Biochemist: The target is a HicA family toxin from bacteria, half of a type II toxin-antitoxin system, and the chain shown may be only one domain of it. The binder is an antibody Fv, a heavy variable domain (H:) paired with a light one (L:). Residues are numbered sequentially along each chain, not by an antibody scheme.
Target sequence: MKSLSSREVIKMLEADGWVHVRTKGDHHQYKHPTKPGRVTVAHPVKDIPPKTLRSIYRQAGWNWDERK
Starting design: VH: EVQLVESGGSVVQPGRALRLSCAASGITIGSNPAYWVRQAPGKGLEWLGYITSIGGRTYYADSVKGRFTISRDNSKNTLYLQMNSLRIEDTAVYYCAKVVASGGEEGKWDIVWGQGTTVTVSS VL: QSVLTQPRSVSGSPGQSVTISCTGTSSDIGGFDNVSWYQQHPGKAPKFMIYDVSERASGVPDRFSGSKSGNTASLIISGLQAEDEADYYCSSALNPHGRVFGGGTQLTVL
Where does the antibody sit?

Structural biologist: On a face with three parts: a helix end (target Lys11, Glu14, Ala15, Asp16), a strand from Val19 to Lys24, and a stretch from Lys31 through the loop at His32 to Pro36, with Arg38 nearby. In the starting model, the first two heavy-chain CDRs cover the helix end and Val19, CDR-H3 lies along the strand, and the light chain covers the loop. All of this, structures and binding effects alike, comes from a prediction model, not from laboratory tests.

Biochemist: Start with CDR-L3. What does the substitution L:G98T do, putting a small polar side chain where there was none?

Structural biologist: It is predicted to be helpful, so this mutant becomes the best design so far. The contacts don't really say why. Both L:Gly98 and L:Thr98 only graze target Thr34. Elsewhere, L:Pro96 now packs against target Lys35, while H:Tyr50 loses its packing on target Thr34.

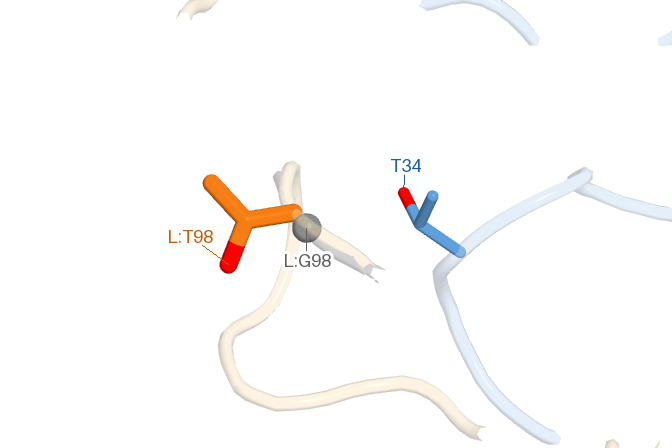
Close-up of L:G98T beside target Thr34, with the old side chain gray, the new one orange and the target blue. The close-ups each come from a single predicted structure, whose polar contacts are dashed; the discussion ignores those that don't recur across predictions.

Biochemist: Next is CDR-H1, with H:P33L. Both residues are nonpolar, but leucine is larger and more flexible.

Structural biologist: This mutant is expected to be a weaker binder, and L:G98T stays the best design so far. H:Pro33 packs on target Gly17, Val19 and Pro33, whereas the model cannot place H:Leu33 with confidence. Perhaps the bulkier side chain fits poorly in a spot that suits compact proline.

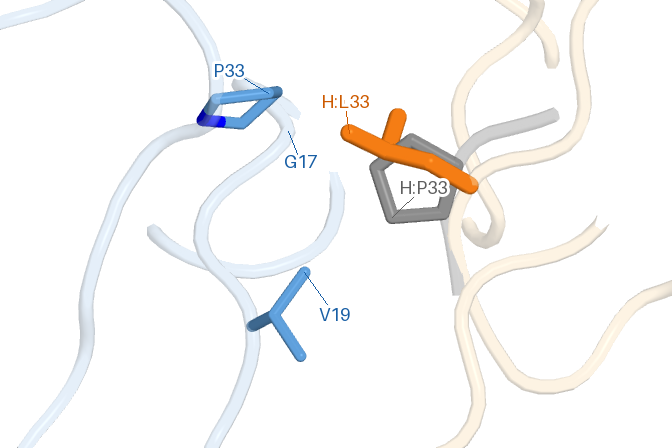
Close-up of H:P33L near target Gly17, Val19 and Pro33.

Biochemist: In CDR-H3, H:G103P swaps the most flexible residue for the most rigid. What follows?

Structural biologist: It is predicted to be severely damaging, so it is not carried forward. H:Gly103 pairs backbone to backbone with target Thr23, and its backbone also hydrogen-bonds to that residue. With proline, no reliable placement remains. Proline is generally a poor partner in strand-like backbone pairing, which probably accounts for much of the loss.

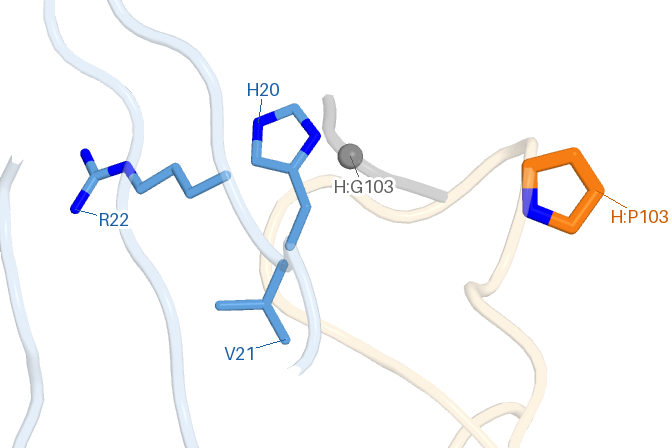
Close-up of H:G103P near target His20, Val21 and Arg22, the variant laid onto the earlier design's pose.

Biochemist: Back in CDR-L3, how does L:H97R fare, with arginine's full positive charge replacing histidine?

Structural biologist: This mutant is expected to be a far weaker binder, and the best design so far is unchanged. L:His97 packs on target Lys35, but L:Arg97 has no dependable position. A likely reason is repulsion, since arginine would bring a second positive charge close to that lysine.

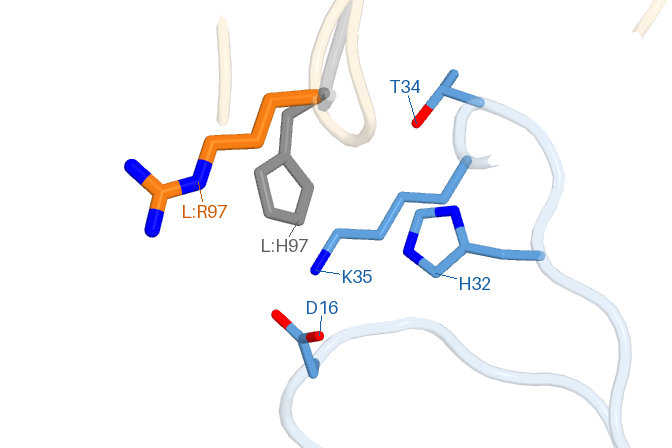
Close-up of L:H97R near target Asp16, His32, Thr34 and Lys35, the variant laid onto the earlier design's pose.

Biochemist: One residue earlier, L:P96E trades a nonpolar ring for an acid.

Structural biologist: That substitution is predicted to be advantageous, and the mutant takes over as the best design so far. The backbone hydrogen bond from position 96 to target Thr34 survives, as does the packing on target Lys35. What L:Glu96 adds is a salt bridge to that lysine, and the pairing of opposite charges plausibly helps. L:Asn34 also gains contacts, with its side chain now hydrogen-bonding to the backbone of target Pro33 and Thr34.

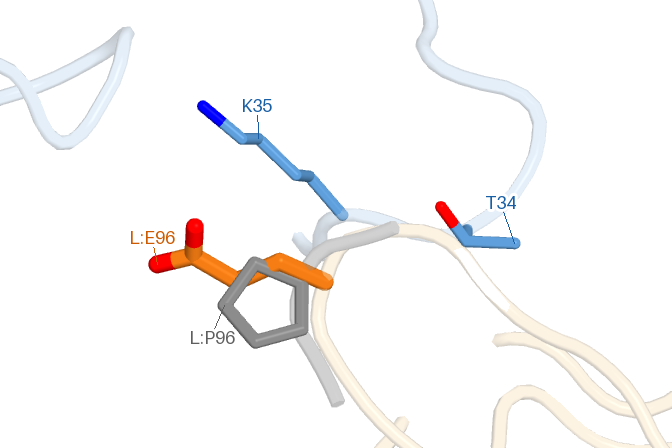
Close-up of L:P96E beside target Thr34 and Lys35.

Biochemist: The next mutant carries two substitutions, H:A34S in CDR-H1 and L:N34L in CDR-L1. Does the pair pay off?

Structural biologist: Together they are predicted to be helpful, and both are kept in the new best design so far. H:34 has no steady contact with the target before or after. L:Asn34 gives up its hydrogen bonds to the loop backbone, and L:Leu34 instead packs on target Thr34, Lys35 and Pro36. Broader nonpolar packing may outweigh the lost polar contacts, but the two changes are never separated, so neither can claim the gain.

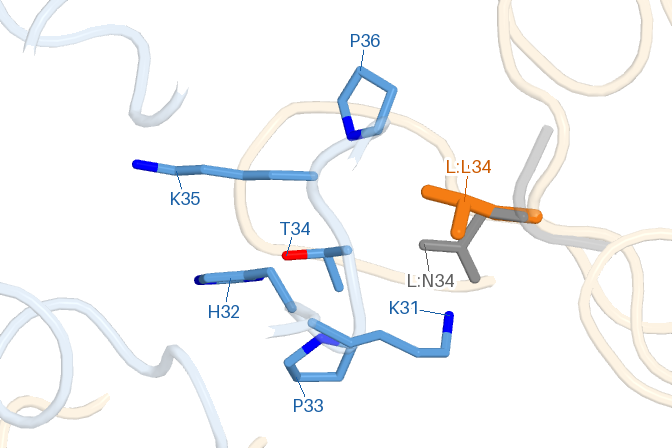
Close-up of L:N34L among target Lys31, His32, Pro33, Thr34, Lys35 and Pro36.

Biochemist: In CDR-H2, H:Y50G removes a large aromatic side chain altogether. Can the design spare it?

Structural biologist: Not without cost: the mutant is expected to be a weaker binder and is set aside. H:Tyr50 makes only light contact with target His32 and Thr34, and H:Gly50 makes none that lasts. H:Trp109 picks up packing on target His32, yet H:Gly103 loses its backbone pairing with target Val21. The lost aromatic bulk may matter more than its few direct contacts suggest.

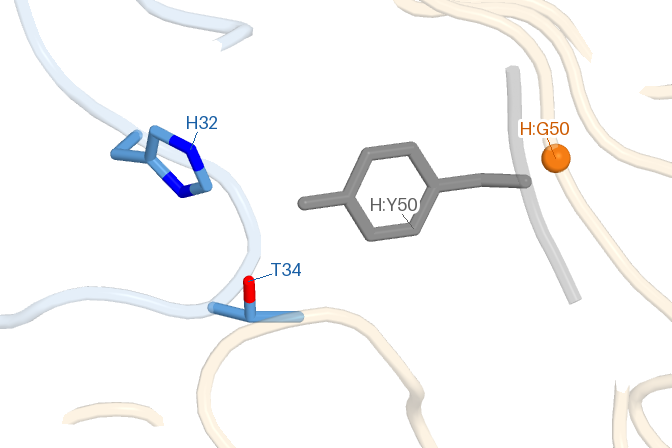
Close-up of H:Y50G near target His32 and Thr34.

Biochemist: On to CDR-L2, where L:D52A replaces an acid with a small neutral residue.

Structural biologist: This one is predicted to be badly damaging, and the best design so far stands. L:Asp52 forms salt bridges with target Lys31 and Arg38. Alanine has no charge to offer either, and the model gives it no trustworthy position.

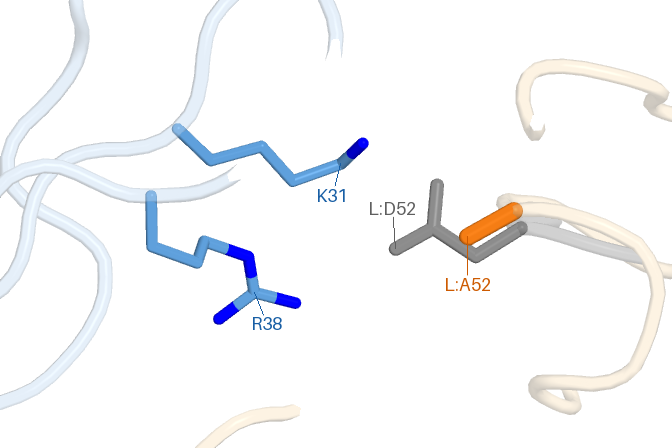
Close-up of L:D52A near target Lys31 and Arg38, the variant laid onto the earlier design's pose.

Biochemist: What if the charge stays and only the length changes, as in L:D52E?

Structural biologist: It is still predicted to be harmful, though less so than alanine, and it is not adopted. L:Glu52 keeps the salt bridge with target Lys31 and packs on it, but loses the one with target Arg38. Some backbone pairing by H:Gly103 and H:Gly104 disappears too. So charge alone seems insufficient; the shorter acid appears to suit this spot better.

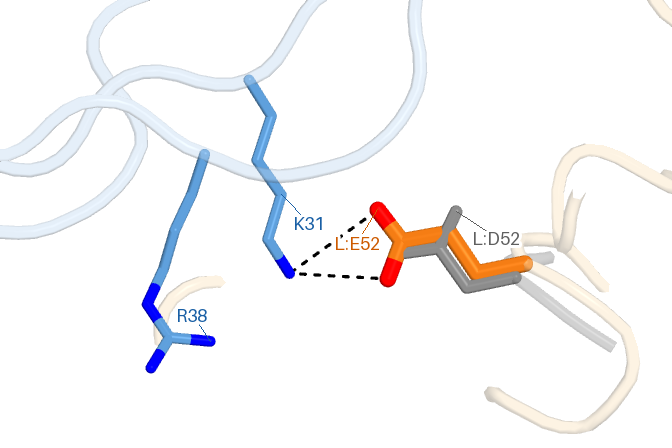
Close-up of L:D52E near target Lys31 and Arg38.

Biochemist: H:33 comes up again, this time as H:P33K, with a long, charged side chain.

Structural biologist: The mutant is expected to be a far weaker binder, so proline remains. H:Pro33 packs on target Gly17, Val19 and Pro33, and no confident position emerges for the lysine. A charged side chain is probably out of place against such largely nonpolar neighbours.

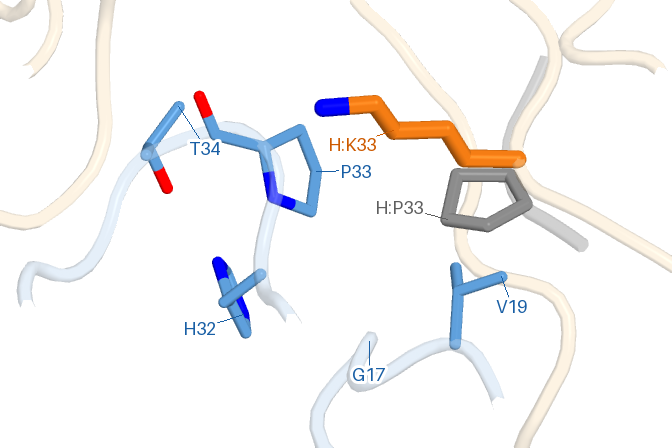
Close-up of H:P33K near target Gly17, Val19, His32, Pro33 and Thr34, the variant laid onto the earlier design's pose.

Biochemist: Another double mutant: L:Y51L, at a framework position, with L:D52N, which keeps the acid's approximate size but not its charge.

Structural biologist: The pair is predicted to be strongly damaging, and neither substitution is retained. L:Tyr51 only brushes target Lys31, while L:Asp52 holds the salt bridges to target Lys31 and Arg38. Neither replacement is placed reliably. Losing the negative charge is a likely contributor, although the tyrosine change is mixed in.

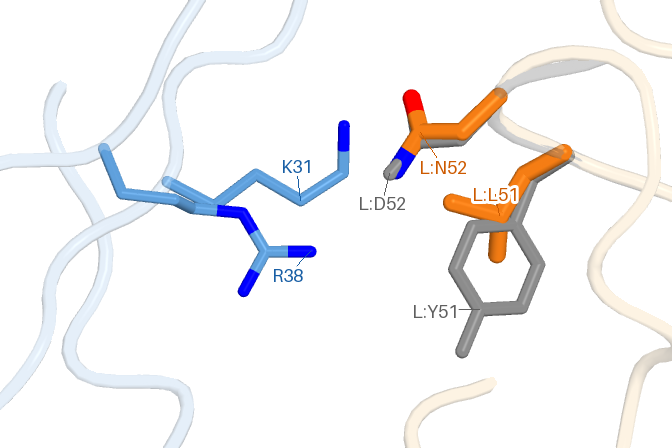
Close-up of L:Y51L and L:D52N near target Lys31 and Arg38, the variant laid onto the earlier design's pose.

Biochemist: Two substitutions in CDR-H3 now, H:V99I and H:G104D. One adds a little nonpolar bulk, the other a negative charge.

Structural biologist: This mutant is expected to be a stronger binder and becomes the best design so far. H:Val99 packs on target Val19; H:Ile99 does so too and also reaches target Pro33, though H:Pro33 no longer packs there. H:Asp104 keeps the backbone pairing with target Thr23 that glycine made. The extra nonpolar contact may help, but the result belongs to the pair.

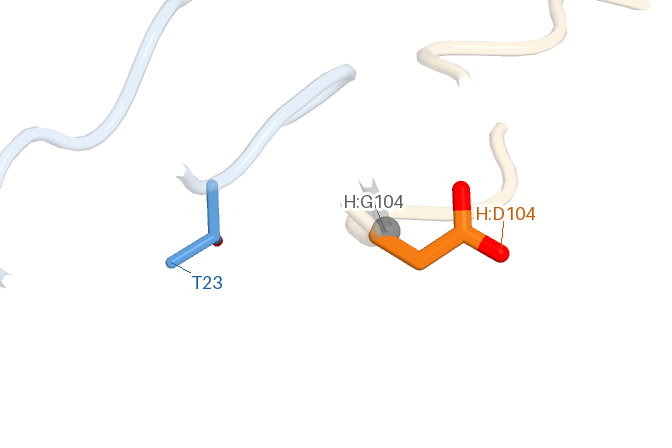
Close-up of H:G104D beside target Thr23.

Biochemist: H:I54L, in CDR-H2, merely rearranges a nonpolar side chain of the same size.

Structural biologist: It is predicted to be harmless, with binding about the same, so the best design so far keeps its isoleucine. Both side chains pack on target Lys11, Glu14 and Ala15, which fits their similar size and polarity.

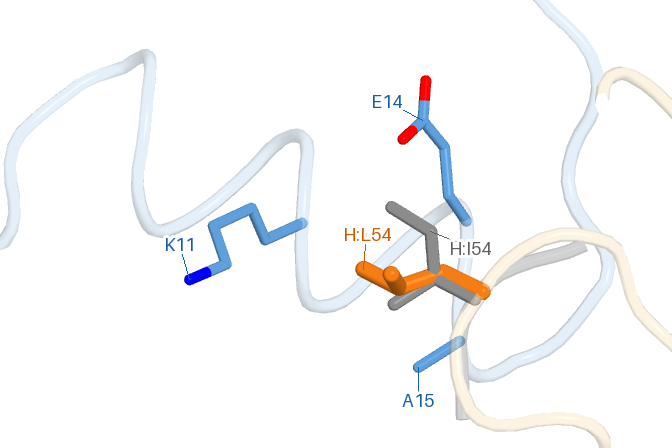
Close-up of H:I54L near target Lys11, Glu14 and Ala15.

Biochemist: And H:W109Q, which replaces CDR-H3's large aromatic residue with a smaller polar one?

Structural biologist: That is predicted to be very harmful and goes no further. H:Trp109 packs on target Val19, Val21, Lys31 and Pro33; H:Gln109 keeps only Val21. The salt bridge from L:Asp52 to target Arg38 and the packing of L:Glu96 on target Lys35 are lost as well. Glutamine probably cannot replace that broad nonpolar surface.

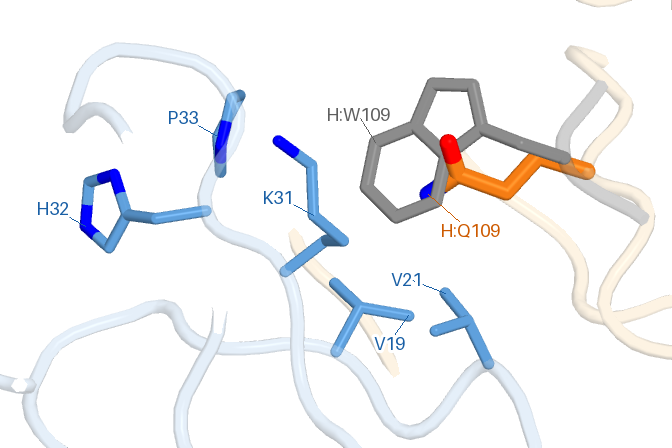
Close-up of H:W109Q near target Val19, Val21, Lys31, His32 and Pro33.

Biochemist: H:G103P returns, now accompanied by H:V100L. Does the new setting change matters?

Structural biologist: The mutant is still expected to be a weaker binder, and it is not kept. H:100 has no steady target contact in either form. H:Pro103 packs on target His20, Val21 and Arg22, but the backbone hydrogen bonds glycine made with target Val21 and Thr23 are gone. The new packing apparently doesn't compensate, though the double change leaves some doubt.

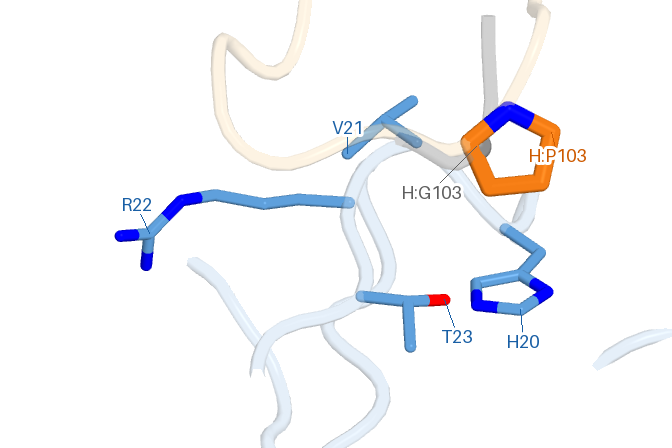
Close-up of H:G103P near target His20, Val21, Arg22 and Thr23.

Biochemist: So which design finishes ahead?

Structural biologist: The one that gained H:V99I and H:G104D, on top of L:G98T, L:P96E, H:A34S and L:N34L. It is predicted to bind far more strongly than the start, with moderate confidence in its modelled interface.
Final design: VH: EVQLVESGGSVVQPGRALRLSCAASGITIGSNPSYWVRQAPGKGLEWLGYITSIGGRTYYADSVKGRFTISRDNSKNTLYLQMNSLRIEDTAVYYCAKIVASGDEEGKWDIVWGQGTTVTVSS VL: QSVLTQPRSVSGSPGQSVTISCTGTSSDIGGFDLVSWYQQHPGKAPKFMIYDVSERASGVPDRFSGSKSGNTASLIISGLQAEDEADYYCSSALNEHTRVFGGGTQLTVL

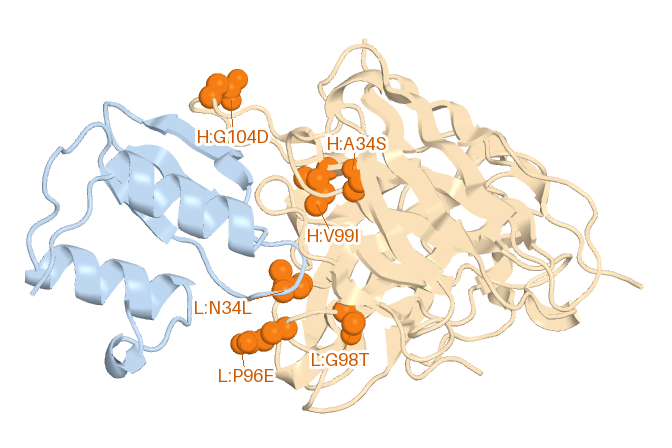
The whole final complex, with the target pale blue, the binder pale orange, and the side chains that differ from the start as orange spheres.

Biochemist: What does this target want from a binder, then?

Structural biologist: The predictions favor matching each part of the site. Along the strand, they favor glycine at H:103, where backbone pairing matters and proline does poorly both times. Beside it, H:109 wants a broad aromatic, and H:33 wants compact proline, not leucine or lysine. Near target Lys31 and Arg38, L:52 wants aspartate: glutamate is weaker, and the uncharged replacements do worse still, one of them alongside a second change. Near target Lys35, an acid at L:96 is favored, and arginine at L:97 is best avoided.

Elsewhere, H:54 accepts either isoleucine or leucine against the helix end, and H:50 is better left as tyrosine than cut to glycine. Leucine at L:34 and isoleucine at H:99 look promising, but each arrives with a partner, so their own shares remain unknown. Threonine at L:98 is favored without a clear reason from its contacts.